The starting design is a nanobody, a single antibody domain of 118 residues, set against a PqqD family protein from a Methanophagales archaeon. The structures and binding outcomes described here all come from a predictive model, and none has been measured.

Target sequence: MAEVINKKGELAKNQDGTVVLVNEKEQAFQADEPIIAIWQMCDGTRTKEDISTIVIEQTSMTTEDAEKLVSDIIGKLKEVELVT

Starting nanobody: QVQLQESGGGLVQAGGSLRLSCAASGSIFGILSTGWYRQAPGKEREFVAAILFNGVTFYADSVKGRFTISRDNAKNTVYLQMNSLKPEDTAVYYCAVSKFSGAFEYYWGQGTQVTVSS

Predicted complex (target, then binder):
Amino acid sequence: MAEVINKKGELAKNQDGTVVLVNEKEQAFQADEPIIAIWQMCDGTRTKEDISTIVIEQTSMTTEDAEKLVSDIIGKLKEVELVT
Amino acid sequence: QVQLQESGGGLVQAGGSLRLSCAASGSIFGILSTGWYRQAPGKEREFVAAILFNGVTFYADSVKGRFTISRDNAKNTVYLQMNSLKPEDTAVYYCAVSKFSGAFEYYWGQGTQVTVSS
């Protein structure tokens, strides 16, 4: 079954002004802007497939590339408890 | 193979405005973000602003409210509108692109000089 993805944590800034994602255990992870964009799309209403469709529409990348990108980023976000 | 052409730099008096352009050409599908960075002599390159594929924008605190990043997809061009310029904005401004095509790729422009006189 395809599950919707719920982001956890918050977007924050370190003392040096760099942007980080902070999980509920207060662990901070520096993230590139594409990772932040996909994390923000995980609003509890979208599956990985839904997110991939948006990426294709907005970047014109191939379906194969979009699915790999989204799957890789969601996998990393799950590992660090920034999505459920 | 993304080529980035920056333009719009120059000399301007404090309080003035400039608009920088970053035109992308070549293998431009898969661009995830376009951003502006700047480097003053003797200083480290610092982030200024970015616009993501989904339209979300980010700004350094030092430029919020004065600078606006925008994108014209028909021209594959990202703009940085710089208002209320200060001498401390003097720097070489670089356009940078992140792209995904099997792997992440990063491209930089040659830079354009912005000089703000008092």

Residues are numbered sequentially along each chain, without an antibody numbering scheme.

The nanobody sits on a largely helical face of the target, with all three of its binding loops involved. In CDR1, F29 lies against the target's S60, G30 forms a backbone-to-backbone hydrogen bond with the target's T59, and L32 meets the target's P34 and L69. In CDR2, L52 touches the target's E33 and A37, F53 spreads over its A37, M41, V55, Q58 and T59, N54 meets its M41, and F58 rests on its E33.

In CDR3, F100 lies against the target's M61, D65, K68 and L69, the backbone of G102 hydrogen-bonds to its D65, and F104 touches its L69. The nanobody's framework also reaches the target's K13, which forms a salt bridge with framework D61 and lies near the like charge of framework K64.

Each variant is built on the incumbent, the best design so far, and compared with it.

## Variant 1: S101→P

S101→P, in CDR3, is strongly disfavored by the calculation. The original serine only grazes the target's D65, yet with proline the model finds no reliable way to place the nanobody.

Such a slight contact hardly explains the result, so the cause may lie in the loop itself. Proline restricts the backbone and removes an amide hydrogen, here directly between the nanobody's F100 and G102, both of which engage the target. The starting design remains the incumbent.

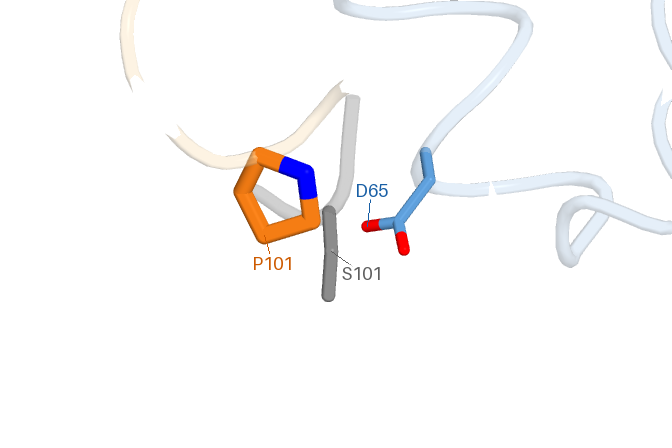
S101→P is shown beside the target's D65, with the old side chain in gray, the new one in orange and target residues in blue. Dashes in these pictures mark polar contacts in a single prediction; the text follows the consensus of the predictions, so the two can differ.

## Variant 2: F100→I

F100→I ranks lower than the incumbent. The phenylalanine ring in CDR3 lies against the target's M61, D65, K68 and L69, whereas the isoleucine variant has no dependable pose.

Isoleucine is also hydrophobic, but it is shorter and branches close to the backbone. It probably cannot cover the same surface as a flat ring, which suggests that greasiness alone is insufficient here. F100 stays.

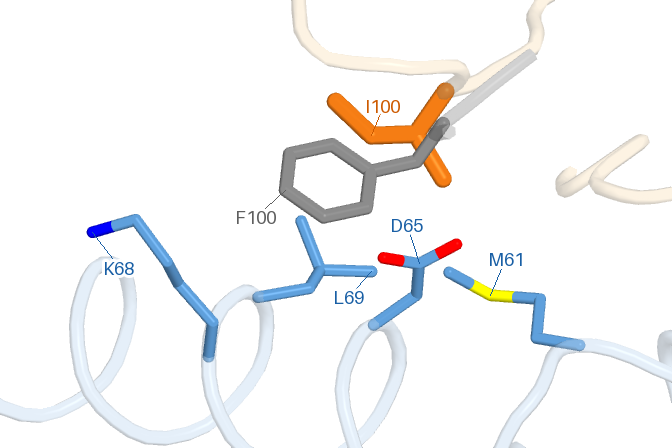
F100→I is shown with the target's M61, D65, K68 and L69.

## Variant 3: L32→S

With L32→S in CDR1, the nanobody is much less likely to bind, by the model. Leucine spans the target's P34 and L69, nonpolar residues from separate helical stretches. With serine, the placement of the nanobody becomes uncertain.

A small polar side chain would leave that space underfilled and put a hydroxyl among hydrocarbon groups, a plausible reason for the drop. The substitution is discarded.

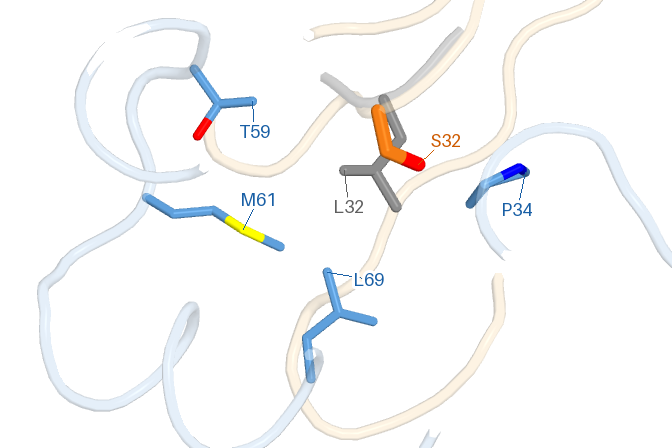
L32→S is shown with the target's P34, T59, M61 and L69.

## Variant 4: F29→S

F29→S, also in CDR1, is favored by the calculation. Phenylalanine rests against S60 in a target loop, and serine keeps that contact.

Since the partner is unchanged, the contacts do not explain the gain. One possibility is that a large hydrophobic ring earns little beside a small polar residue, while serine is comfortable next to both that residue and water. This variant becomes the incumbent, and S29 is carried forward.

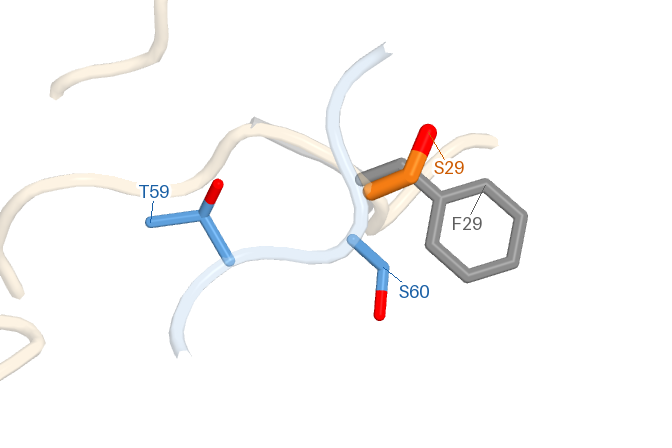
F29→S is shown with the target's T59 and S60.

## Variant 5: F100→W

The F100→W variant scores below the incumbent. Tryptophan keeps the phenylalanine's contacts with the target's M61, D65, K68 and L69, and adds a hydrogen bond to the backbone of that D65. However, the nanobody's G102 loses its own backbone hydrogen bond to the same residue.

The larger ring system may nudge CDR3 out of its preferred position. A new hydrogen bond has to be weighed against whatever it disturbs nearby. Phenylalanine is retained.

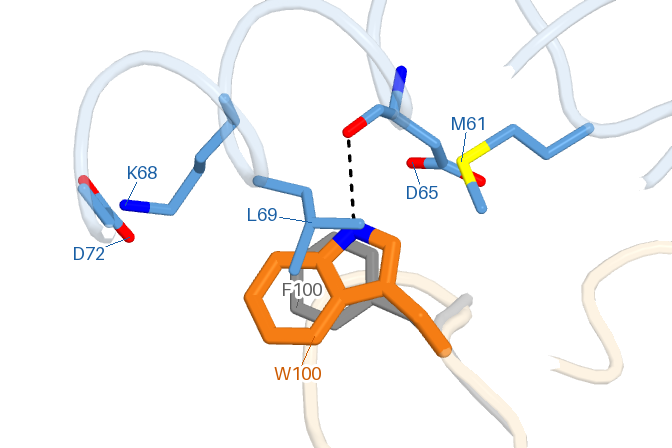
F100→W is shown with the target's M61, D65, K68, L69 and D72.

## Variant 6: L32→F

L32→F is predicted to be very harmful. Where leucine fits against the target's P34 and L69, phenylalanine leaves the model unable to settle on a complex.

This substitution preserves hydrophobic character, so polarity cannot be the whole story at this position. A wider, rigid ring probably fits poorly in a space that suits leucine. Together with the serine result, it points to a need for the appropriate size and shape. L32 stays.

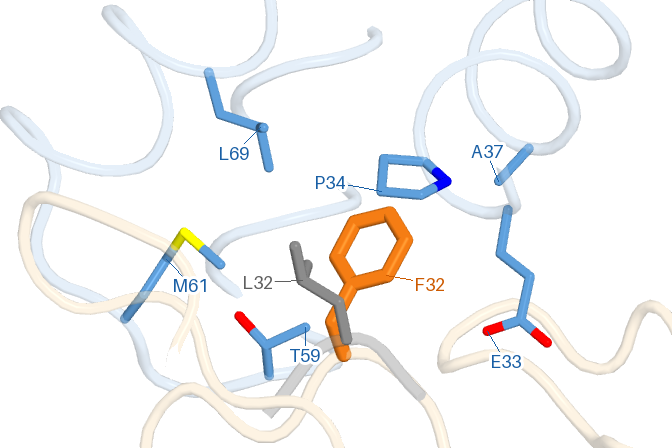
L32→F is shown with the target's E33, P34, A37, T59, M61 and L69.

## Variant 7: S101→I

S101→I ranks lower than the incumbent. Isoleucine, like serine, makes only glancing contact with the target's D65, so the contacts offer no clear explanation.

The extra hydrocarbon finds no new partner, and a branched side chain may constrain the backbone. Both this result and the larger drop with proline are consistent with a loop that prefers a small, accommodating residue here. Serine is kept.

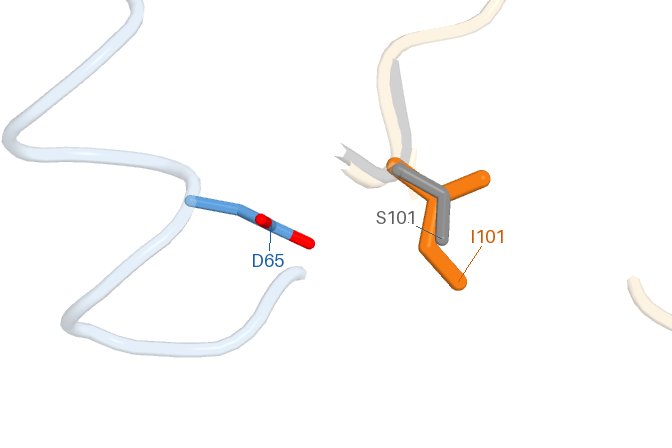
S101→I is shown beside the target's D65.

## Variant 8: F100→R

The F100→R variant scores far below the incumbent. Phenylalanine's packing against the target's M61, D65, K68 and L69 gives way to a prediction with no trustworthy pose.

Arginine could in principle pair with the target's D65. It would also bring a positive charge near the target's K68 and a strongly hydrated group against its M61 and L69. The site appears to value a ring more than a possible salt bridge, and the incumbent is unchanged.

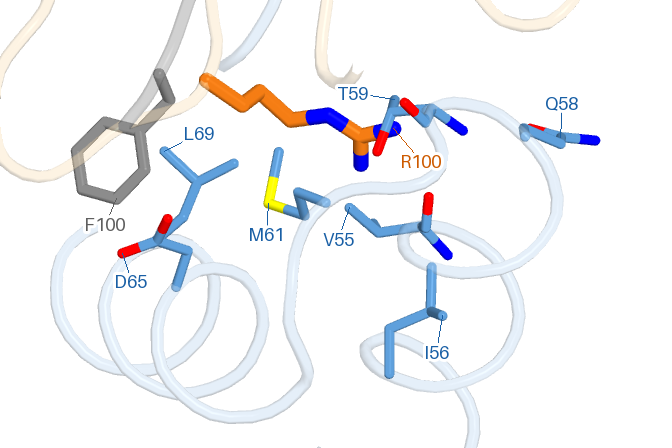
F100→R, laid onto the earlier design's pose, is shown with the target's V55, I56, Q58, T59, M61, D65 and L69.

## Variant 9: F58→Y

F58→Y, in CDR2, is predicted to be harmless, though no improvement. In the incumbent, this phenylalanine touches the target's E33 and I36. Tyrosine holds on to the glutamate but loses the isoleucine.

The added hydroxyl gains no hydrogen bond to the target, and the lost contact seems to matter little. Either ring appears acceptable, and with nothing gained, the nanobody keeps F58.

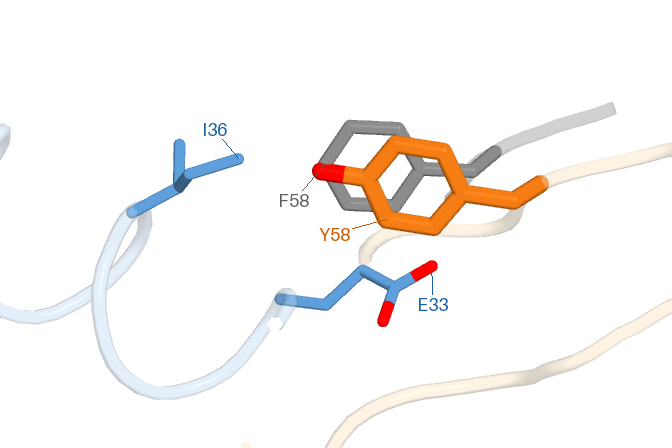
F58→Y is shown with the target's E33 and I36.

## Variant 10: G30→S

G30→S, in CDR1, is disfavored by the calculation. The backbone hydrogen bond to the target's T59 survives, and the new side chain reaches the target's M61. At the same time, the nanobody's F100 loses its contact with that methionine.

Serine may be competing with the ring for the same surface, replacing a good hydrophobic contact with a poorer one. Glycine's lack of a side chain can be useful where two backbones come close, and G30 is retained.

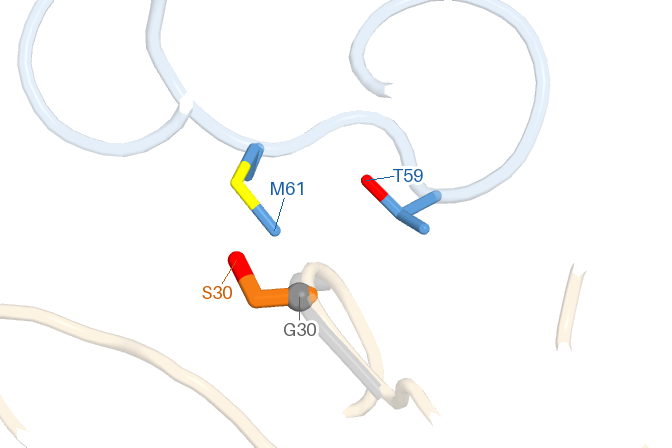
G30→S is shown with the target's T59 and M61.

## Variant 11: L32→N

L32→N makes the nanobody far less likely to bind, by the model. Leucine's contacts with the target's P34 and L69 are replaced by no convincing arrangement of the two proteins.

Asparagine roughly shares leucine's branched outline, but ends in a polar amide that these nonpolar neighbors are poorly equipped to satisfy. Phenylalanine offered hydrophobicity with a different shape, and asparagine offers a similar shape without hydrophobicity. The site seems to require both, so leucine remains.

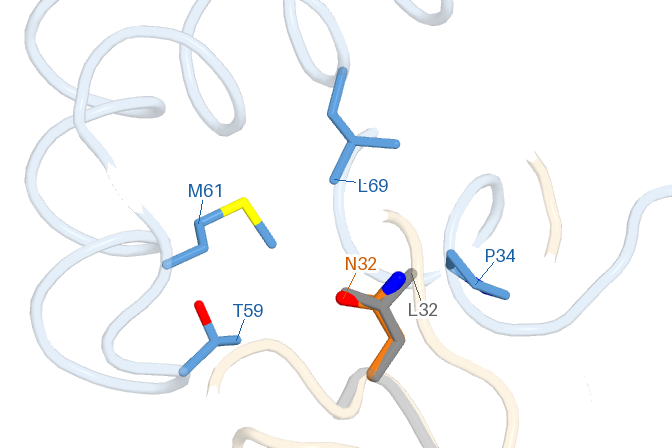
L32→N, laid onto the earlier design's pose, is shown with the target's P34, T59, M61 and L69.

## Variant 12: F100→A

F100→A ranks far lower than the incumbent. Alanine removes the ring that covers the target's M61, D65, K68 and L69, and the model can no longer position the nanobody with confidence.

Because alanine introduces neither bulk nor charge, this is the most direct evidence that the ring itself supports the predicted interface. Isoleucine's milder drop would fit a partial replacement of that hydrophobic bulk. F100 stays in place.

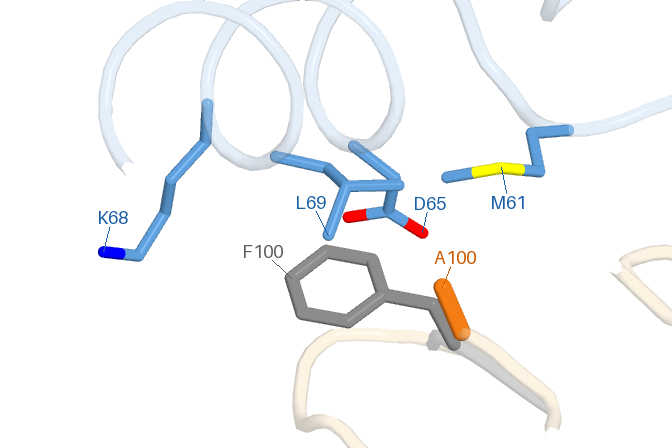
F100→A is shown with the target's M61, D65, K68 and L69.

## Variant 13: F100→Y

The F100→Y variant scores about level with the incumbent. Tyrosine preserves the contacts with the target's M61, D65 and L69, while the one with its K68 drops out.

Tyrosine has the same six-membered ring as phenylalanine, and its hydroxyl is apparently tolerated without being useful. Set beside isoleucine, tryptophan, arginine and alanine, it suggests that the site prefers a flat, uncharged ring of this size. The tie leaves the incumbent as it is.

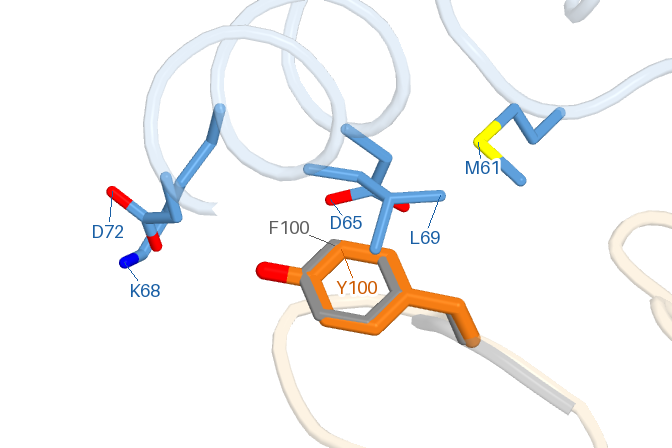
F100→Y is shown with the target's M61, D65, K68, L69 and D72.

## Variant 14: S33→K

S33→K, in CDR1, is predicted to be helpful. The serine has no consistent contact with the target, whereas lysine forms a salt bridge with the target's E33. Nearby, the nanobody's F53 gains the target's P34 and loses its V55, and the nanobody's F58 loses the target's I36.

The charge pair is the likeliest source of the gain. Lysine is long enough to reach a glutamate that already lies against CDR2, and it does so from a position with no steady contact to sacrifice. The new incumbent carries both S29 and K33.

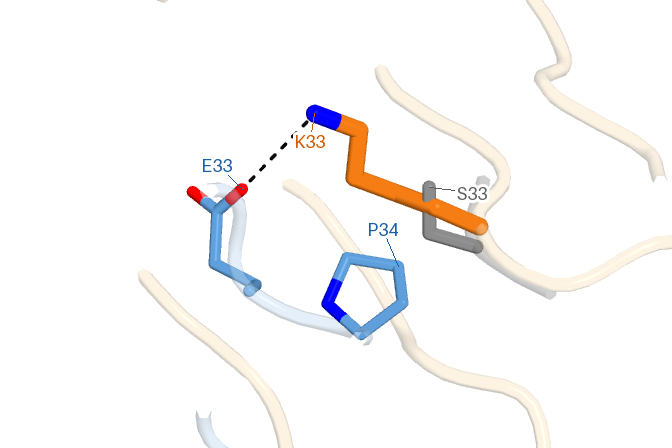
S33→K is shown with the target's E33 and P34.

## Variant 15: L52→V

L52→V, in CDR2, ranks higher than the incumbent. By this stage the leucine touches only the target's E33, and valine does the same. The differences appear in its neighbors: the nanobody's K33 now also packs against the target's P34, and its F53 recovers the target's V55.

The shorter side chain may give the lysine and the ring room to settle. Valine is tested only alongside K33, so its benefit could depend on that residue. V52 joins S29 and K33 in the incumbent.

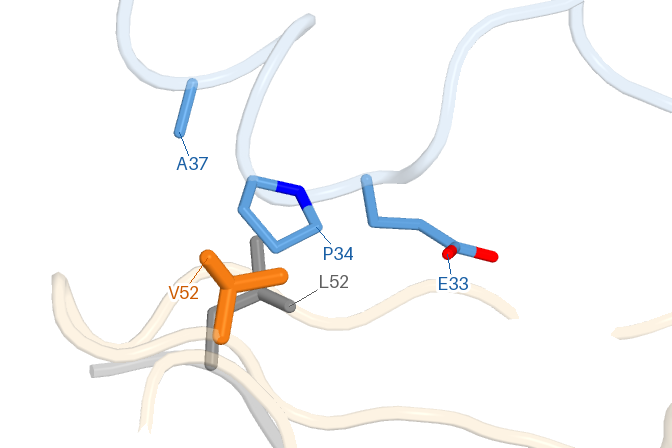
L52→V is shown with the target's E33, P34 and A37.

## Variant 16: L32→H

L32→H is strongly disfavored by the calculation. Histidine keeps leucine's contact with the target's P34 but trades its L69 for its E33, and the nanobody shifts on the target.

In the shifted pose, the nanobody's S29 hydrogen-bonds to the backbone of the target's S60 instead of packing against it. The nanobody's N54 hydrogen-bonds to the backbone of the target's A37, and F53 reaches the target's I38. Meanwhile, the nanobody's K33 and V52 lose their packing on the target's P34 and E33, respectively.

The new hydrogen bonds evidently do not compensate. A polar ring probably matches neither the shape nor the chemistry of leucine's site, in keeping with the other substitutions here. The incumbent stands.

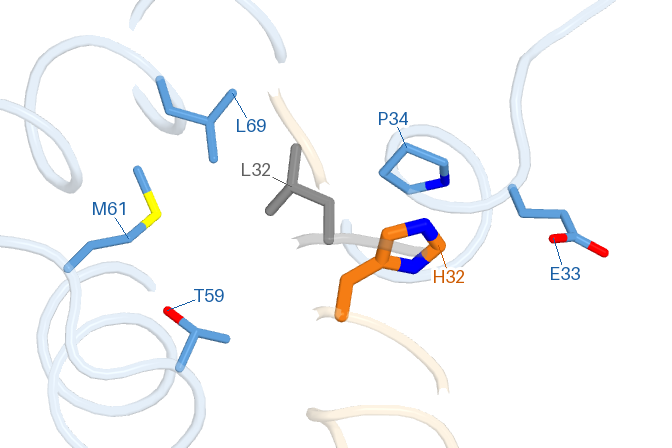
L32→H is shown with the target's E33, P34, T59, M61 and L69.

## The resulting design

The best design overall is F29→S + S33→K + L52→V. It ranks far higher than the starting nanobody, and the model is confident in its interface.

Final nanobody: QVQLQESGGGLVQAGGSLRLSCAASGSISGILKTGWYRQAPGKEREFVAAIVFNGVTFYADSVKGRFTISRDNAKNTVYLQMNSLKPEDTAVYYCAVSKFSGAFEYYWGQGTQVTVSS

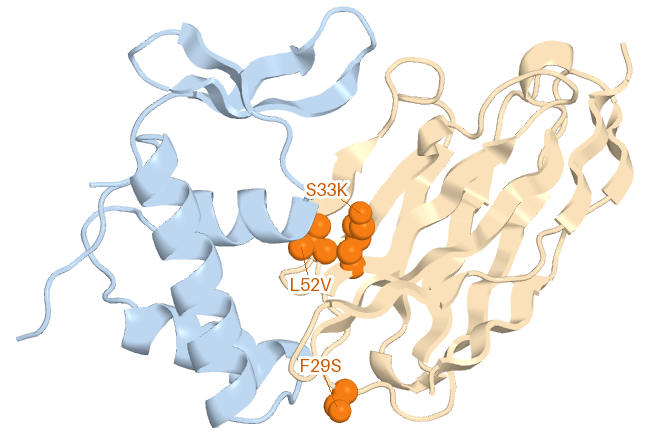
The whole final complex is shown with the target in pale blue, the nanobody in pale orange and the side chains that differ from the start as orange spheres.

## What this target wants from a binder

The predictions favor an interface anchored by binder positions 32 and 100, which both touch the target's L69. Position 32 calls for leucine, a medium-sized aliphatic side chain that also reaches the target's P34. Position 100 calls for phenylalanine or tyrosine over the target's M61, D65 and L69. The binder's F53 and F104 add further packing, and its D61 pairs with the target's K13, but their importance is untested.

Around that core, the model prefers lysine at binder position 33 to pair with the target's E33, a compact valine at 52 alongside that lysine, and serine over phenylalanine at 29. It favors keeping glycine at 30 and serine at 101, and accepts either phenylalanine or tyrosine at 58.

The calculations argue against polar or aromatic residues at binder position 32, against small, aliphatic, charged or oversized residues at 100, and against proline or isoleucine at 101. They also caution against adding a contact that displaces an existing one, particularly F100's packing on the target's M61 or G102's backbone hydrogen bond to the target's D65.